Biochemist: What stands out is a phenylalanine exposed on a strand of our target, an S1 RNA-binding domain-containing protein from Streptomyces. The target sequence is MTEPRPTGPTPDDRRRAFMRTLRRGQHVTGTVTALPDFGVTFVDLGGCTAIINFPELSWRPFDHPSDIVSVGQVITARVIDVDLTRDRVSLSLKALSEDPTRAATTQTGRTVTGTSEQTG

The starting nanobody, numbered sequentially along its chain, is QVQLVETGGGLVQPGGSLRLSCAASGFNFDDNDHGWARQVPGKGLEWVSYIYDNGSPRYQDSVKGRFTISRDNAKSTVYLQMNSLKPEDTAVYYCATVRVFVEEAREETSWGQGTQVTVSS

The predicted pose of the binder on its target:
């Protein structure tokens, strides 16, 4: 059986063309389409499906991706890798937010002049 | 036919080390992601570590700094080096290979038979 008569690019052609427009560090918006227990979370970007690796969902510990996102949810994420050889686009949710340990360390670990203990 | 054969489990004292190996055959090892999951008796299956097709590793927080996942594409083998083992690490460890069907937004996971790791004095 042949493919339906194409009068333009195939779905694979359009997907790969879309992937070539993506750049590492770019912010994209997409819809979460699946949350397997192991491996990756799937996100539809409109032009391709991308993935979020489990540790990229949050800075804080969690047990399941559904603790962070839900199927059908529209999210904004940062592109952290585009691999055209393996048709893989990887995203990160945690890259959009400040590392809570870094923020806490900055507040508590920087005792630059005028700490309450010194002035009190 | 996907085959995954785990070796390297056993009995070890707290603080000890084990290296798990997973020999794979019957599929395109290089293009898949791979991982290790474990099941504690009476509890559900939990992932432990995952290694992407490009070799980047990921770890559950409870094992970070103690466990190291790696892959050797030439030997079609996944490894899990487990250091500083604790009684809480006692479980059956399963090797997994994951084929990602990006267009279908799904994974197809195949599992090994499991290898017992027991951390006890």
């Amino acid at each position: 059986m042949t493919e339906p008569r194409p009068t333009g690019p195939t779905p694979d052609d359009r997907r790969r063309a879309f992937m070539r427009t993506l750049r590492r560090g770019q912010h994209v918006t997409g819809t979460v389409t699946a949350l397997p227990d192991f491996g990756v979370t799937f996100v539809d970007l409109g032009g391709c499906t991308a993935i979020i690796n489990f540790p990229e969902l949050s800075w804080r510990p969690f047990d399941h991706p559904s603790d962070i996102v839900s199927v059908g949810q529209v999210i904004t994420a940062r592109v952290i890798d585009v691999d055209l050889t393996r048709d893989r686009v990887s995203l990160s949710l945690k890259a959009l937010s400040e590392d809570p340990t870094r923020a806490a360390t900055t507040q508590t670990g920087r005792t630059v002049t005028g700490t309450s203990e010194q002035t009190g | 036919q996907v085959q995954l054969v785990e070796t390297g489990g056993g009995l070890v004292q707290p603080g000890g080390s084990l290296r798990l190996s997973c020999a794979a055959s019957g599929f395109n090892f290089d293009d898949n992601d791979h991982g290790w999951a474990r099941q504690v008796p009476g509890k559900g299956l939990e992932w432990v570590s995952y290694i992407y097709d490009n070799g980047s590793p990921r770890y559950q927080d409870s094992v970070k700094g103690r466990f190291t996942i790696s892959r050797d594409n030439a030997k079609s083998t996944v490894y899990l080096q487990m250091n500083s083992l604790k009684p809480e690490d006692t479980a059956v460890y399963y090797c997994a290979t994951v084929r990602v069907f990006v267009e279908e937004a799904r994974e197809e996971t195949s599992w090994g038979q499991g290898t017992q790791v027991t951390v006890s004095s």

Structural biologist: That residue is the target's Phe42, covered by the binder's CDR3. The binder's CDR2 meets target Phe38, Asn53 and Pro55, while its Asp31 and Asp53 pair with target Arg86 and Arg88. All structures and outcomes here are computed, not measured.

Biochemist: In the first round, is D31M+D33E better, worse or equivalent?

Structural biologist: Equivalent, by prediction. In CDR1, Met31 replaces a salt bridge to target Arg86 with packing, while the longer Glu33 forms one with Arg88. The pose shifts, and the changes may offset each other. The starting design remains the incumbent, our best so far.

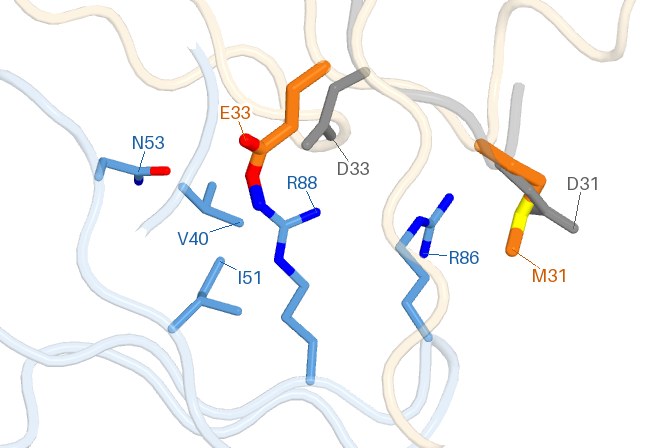
D31M+D33E near target Arg86 and Arg88, with old side chains gray, new ones orange and target residues blue. Throughout, dashed lines are the polar contacts of just the one model drawn; some don't hold up in repeat predictions, and the text doesn't count them.

Biochemist: Is D30W+V98M predicted to bind more strongly?

Structural biologist: No, it appears comparable. Trp30 gives CDR1 new packing on target Arg86, without evident benefit, and CDR3 position 98 has no stable contact before or after.

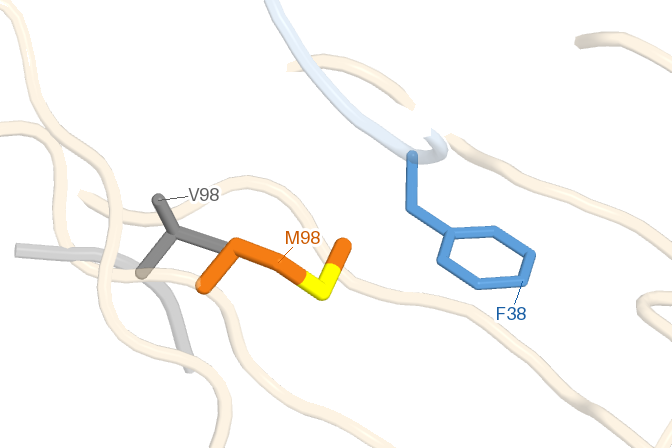
V98M with target Phe38.

Biochemist: Would A96L+V100T+A105P+R106Y be a better binder than the incumbent?

Structural biologist: No, a poorer one in the prediction. No reliable pose emerges. Val100 and Ala105 of CDR3 normally rest against target Phe42, so a hydroxyl or a rigid proline might disturb that fit, but no substitution is isolated.

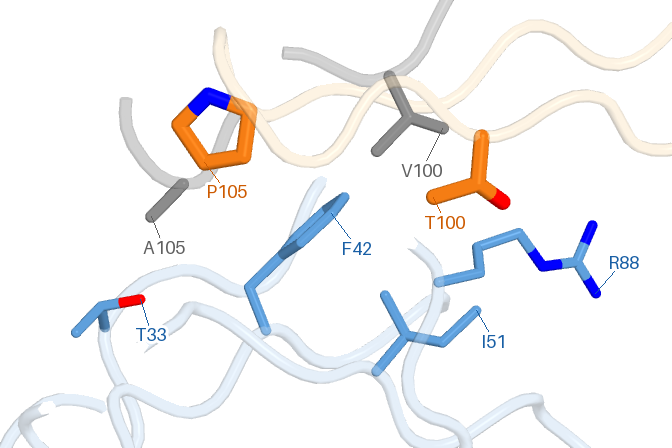
V100T+A105P near target Phe42 and Arg88.

Biochemist: With H34F+P57A+R99V+F101L, would the binder hold on more firmly?

Structural biologist: Less firmly, as modelled, and its placement becomes uncertain. Of the original residues, spread across the CDRs, only Phe101 even grazes the target, at Phe42. Contacts don't explain this; loop shape might.

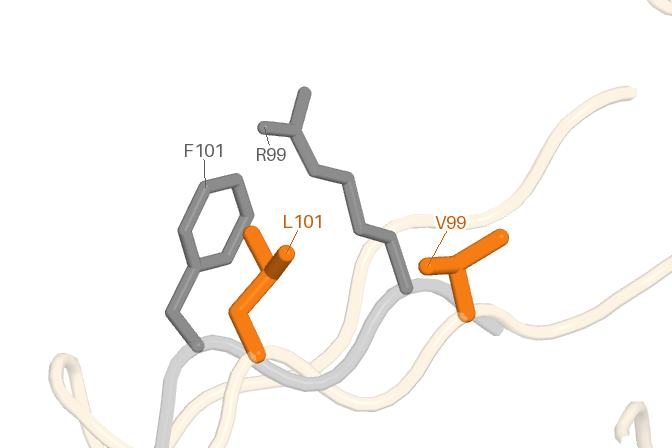
R99V+F101L, with no target residue close enough to draw.

Biochemist: How would you rate V100D alone?

Structural biologist: A worse binder by prediction, with no dependable pose. Valine offers target Phe42 a nonpolar surface, and putting a carboxylate there probably carries a cost in lost hydration.

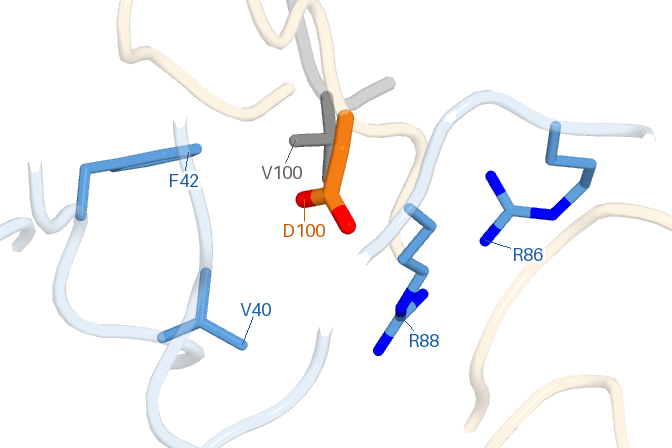
V100D with target Val40, Phe42, Arg86 and Arg88.

Biochemist: Is D53S+N54S+E103Y+R106K expected to bind more strongly?

Structural biologist: No, more weakly, and the model cannot settle on a pose. Serine removes the charge that pairs binder Asp53 with target Arg88, and tyrosine adds bulk where Glu103 meets target Arg15. Either could matter.

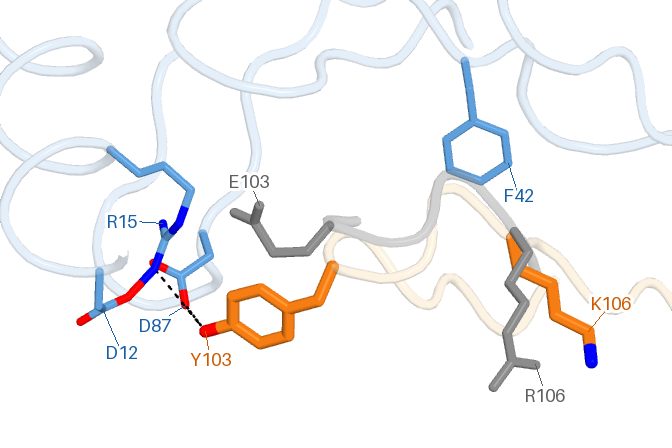
E103Y+R106K near target Arg15, Phe42 and Asp87.

Biochemist: Does R106K by itself beat the incumbent?

Structural biologist: No, they are predicted to be on par. Both positive side chains merely brush target Phe42, so this CDR3 substitution probably doesn't account for the previous result. The starting design still stands.

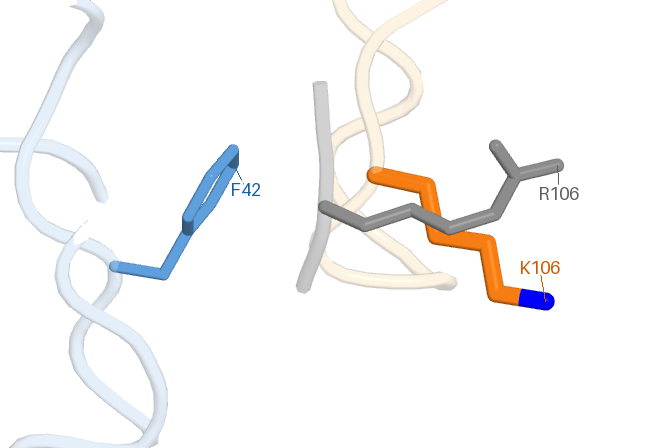
R106K with target Phe42.

Biochemist: Would Y50F+R58Y give a firmer hold?

Structural biologist: Yes, firmer in the prediction, and it becomes the incumbent. In CDR2, Phe50 keeps target Phe38 but loses Gly39. Where Arg58 packed only on target Pro55, Tyr58 also reaches Phe38 and Phe54. An aromatic ring plausibly suits this nonpolar patch, though the substitutions arrive together.

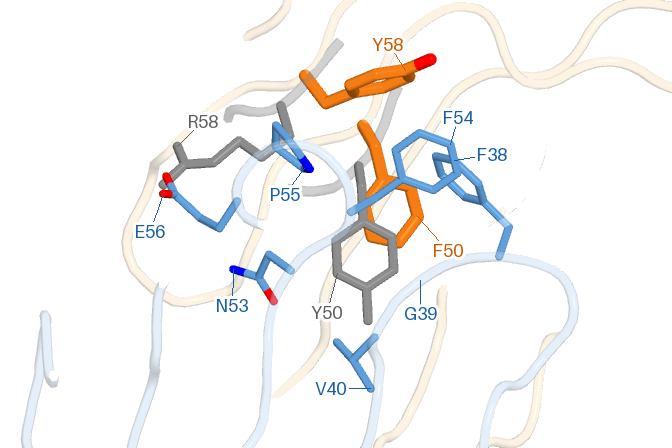
Y50F+R58Y with target Phe38, Gly39, Phe54 and Pro55.

Biochemist: What is the verdict on F50Y+Y58R+R99V+F101R?

Structural biologist: Predicted to be worse. It undoes both CDR2 substitutions: Tyr50 regains target Gly39, while Arg58 keeps Phe38 and Phe54 but loses Pro55. Positions 99 and 101 make little or no contact either way, so I suspect the missing ring at 58.

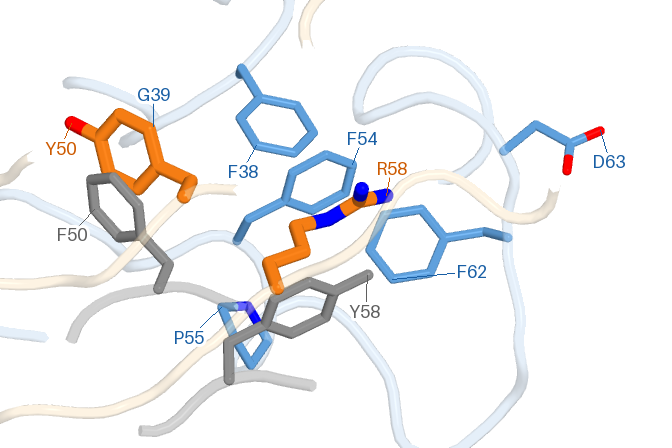
F50Y+Y58R near target Phe38, Gly39, Phe54 and Pro55.

Biochemist: Is stronger binding predicted for D33Q+V100D+E103L+A105M?

Structural biologist: No, it appears weaker. Gln33 loses the incumbent's salt bridge to target Arg88, and Asp100 picks one up but leaves Phe42. Leu103 gives up a hydrogen bond to the target's Thr49 backbone, and Met105 spreads onto Thr33 and Thr49. Binder Tyr58 also loses Pro55. The new contacts evidently don't repay the losses.

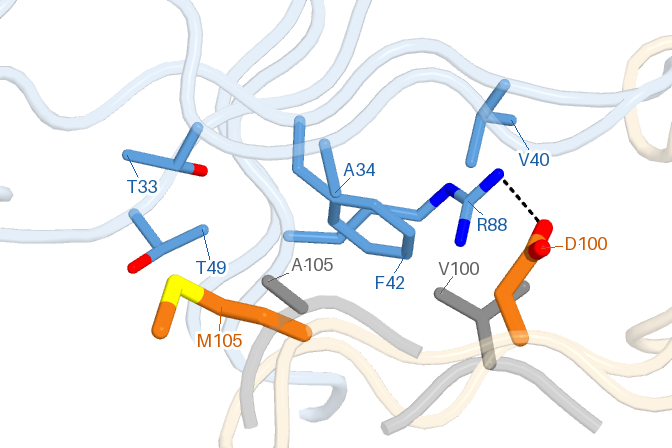
V100D+A105M near target Thr33, Phe42, Thr49 and Arg88.

Biochemist: Is Y58R+R99V a better binder than the incumbent?

Structural biologist: No, far poorer as computed. Arg58 retains only target Phe54, and binder Tyr52 loses its hydrogen bond to that residue's backbone. Position 99 stays off the interface, which again points to Tyr58, although an indirect effect of Val99 remains possible.

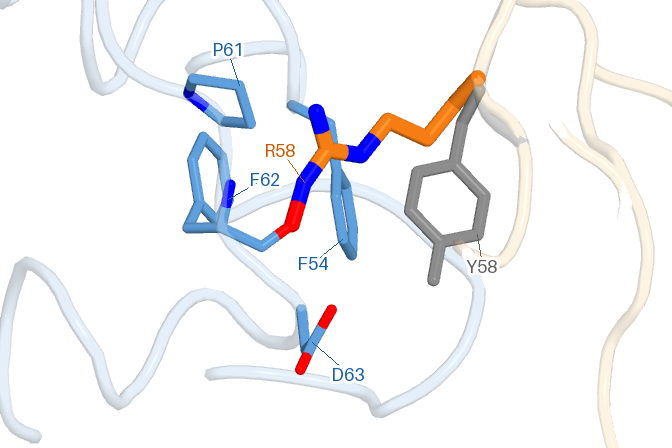
Y58R near target Phe54 and Phe62, with the old binder laid onto the new pose.

Biochemist: Would the binder grip more firmly with D53G+Y58M?

Structural biologist: Far less firmly, the model predicts. Gly53 gives up the salt bridges to target Arg86 and Arg88, Met58 makes no lasting contact, and Tyr52's hydrogen bond goes again. Both charge pairing and aromatic packing disappear, so I can't apportion the loss.

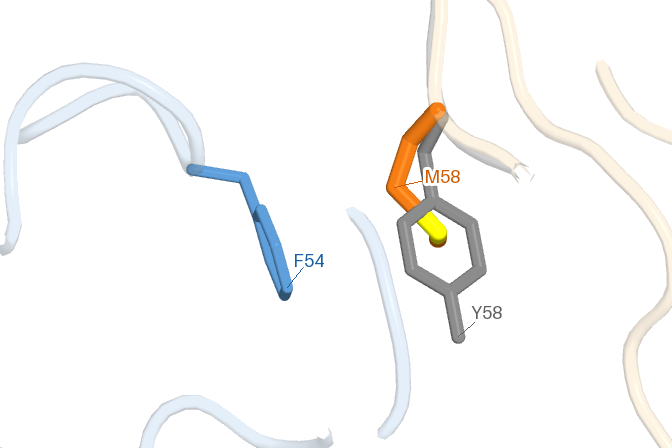
Y58M with target Phe54, the old binder laid onto the new pose.

Biochemist: A105L next: better, worse or equivalent?

Structural biologist: Worse, by prediction. Leucine keeps target Phe42 and adds Thr49, but binder Glu107 loses its packing on Phe42. The larger side chain may displace its CDR3 neighbours. The proline and methionine variants also fell behind, albeit with other substitutions.

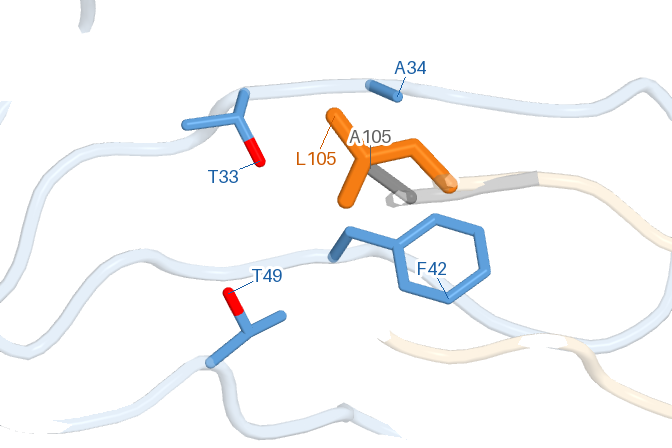
A105L with target Thr33, Ala34, Phe42 and Thr49.

Biochemist: Is Y52N predicted to strengthen binding?

Structural biologist: No, it appears to weaken it. Tyr52 in CDR2 packs on target Asn53 and Pro55 and hydrogen-bonds to the Phe54 backbone. Asparagine, probably too short for that job, only skims Asn53 and Arg88. The pose shifts, bringing binder Ala96 and Val98 onto Phe38 but pulling Tyr58 off Phe54 and Glu107 off Phe42.

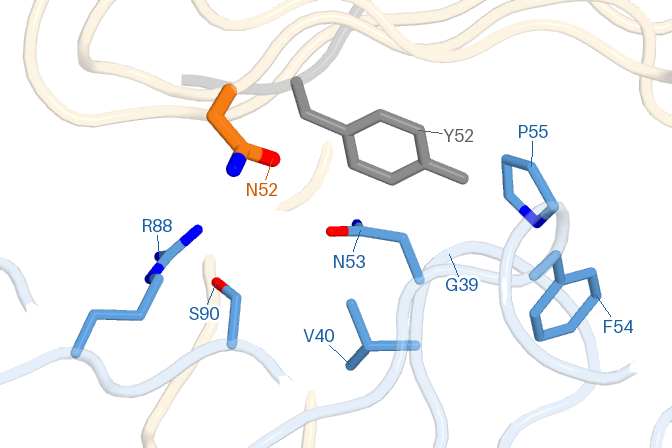
Y52N near target Asn53, Phe54, Pro55 and Arg88.

Biochemist: Does E103Q improve on the incumbent?

Structural biologist: Yes, it is predicted to be far better, and it takes over. Gln103 in CDR3 keeps the packing on target Arg15 and the hydrogen bond to Thr49's backbone, adding packing on Thr49 and a hydrogen bond to Asp87's backbone. An amide can donate hydrogen bonds where a carboxylate cannot, and it probably avoids repulsion from Asp87. Elsewhere, binder Val102 gains target Ala50, and Tyr58 bonds to Phe62's backbone.

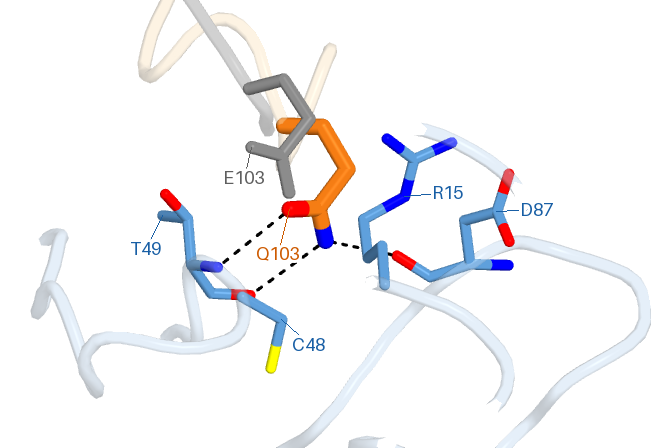
E103Q with target Arg15, Cys48, Thr49 and Asp87.

Biochemist: With F50Y+A96L+F101R+E107F, would the hold be firmer?

Structural biologist: Yes, firmer as modelled, so this round gives a new incumbent. Phe107 in CDR3 trades glutamate's hydrogen bond to the target's Val40 backbone for packing across Pro36, Phe38, Val40 and Phe42, although Tyr58 leaves Phe38. Position 50 keeps its contacts, and Leu96 and Arg101 make no stable ones. A ring on that hydrophobic surface is the likeliest explanation, but it isn't isolated.

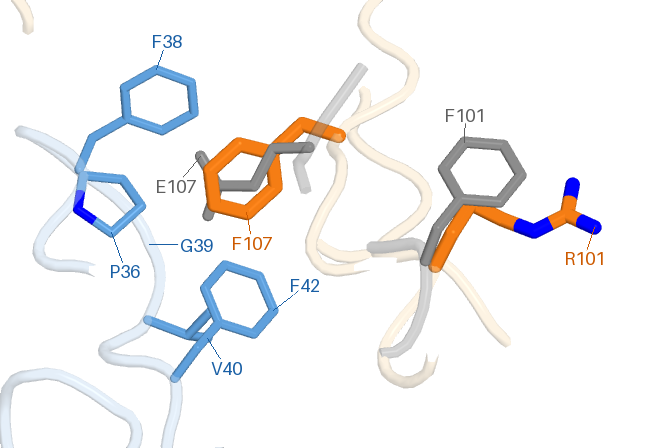
F101R+E107F near target Pro36, Phe38, Val40 and Phe42.

Biochemist: How does V102T+Q103E compare?

Structural biologist: It is predicted to be worse. The more polar Thr102 keeps target Thr49 and Ala50 but loses Ile51 and Arg88. Glu103 drops the hydrogen bond to Asp87's backbone, consistent with the earlier preference for glutamine. Binder Asp33 gains a salt bridge to Arg88, apparently too little to compensate.

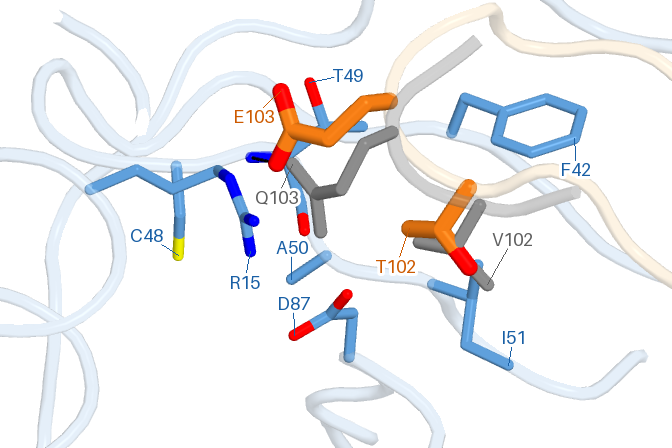
V102T+Q103E near target Arg15, Thr49, Ile51 and Asp87.

Biochemist: Which design is best overall?

Structural biologist: The one carrying R58Y+A96L+F101R+E103Q+E107F, with position 50 back to tyrosine. It has a confidently modelled interface and is predicted to bind far better than the start. Its sequence is QVQLVETGGGLVQPGGSLRLSCAASGFNFDDNDHGWARQVPGKGLEWVSYIYDNGSPYYQDSVKGRFTISRDNAKSTVYLQMNSLKPEDTAVYYCLTVRVRVQEARFETSWGQGTQVTVSS

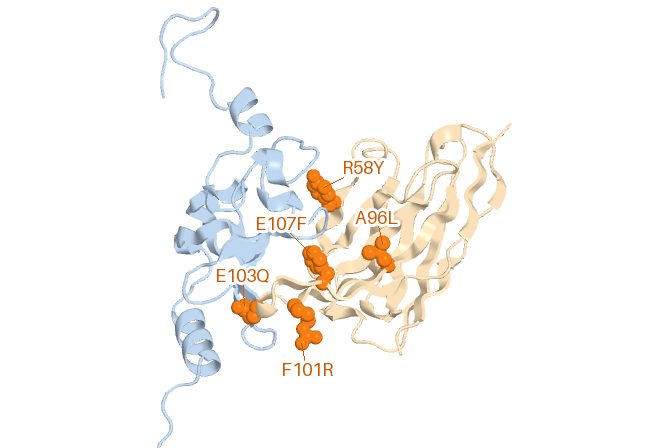
The final complex, with the target pale blue, the binder pale orange and side chains that differ from the start as orange spheres.

Biochemist: So what does this target want from a binder?

Structural biologist: The predictions favor aromatic cover for its nonpolar surface: binder Tyr52 and Tyr58 around target Phe54 and Pro55, tyrosine or phenylalanine at 50 against Phe38, and probably Phe107 between Pro36 and Phe42. Compact nonpolar side chains suit CDR3, with Val100 and Ala105 on target Phe42 and probably Val102 by Ile51. The clearest single gain is a neutral amide at 103, bonding to the target backbone at Thr49 and Asp87. Negative charge looks useful at binder position 53, facing Arg86 and Arg88, though it is never changed alone.

They disfavor a carboxylate at 100 or 103, extra bulk at 105, and losing the ring at 52 or, very likely, 58. An added contact is no guarantee of improvement, especially when it costs a neighbouring residue its own.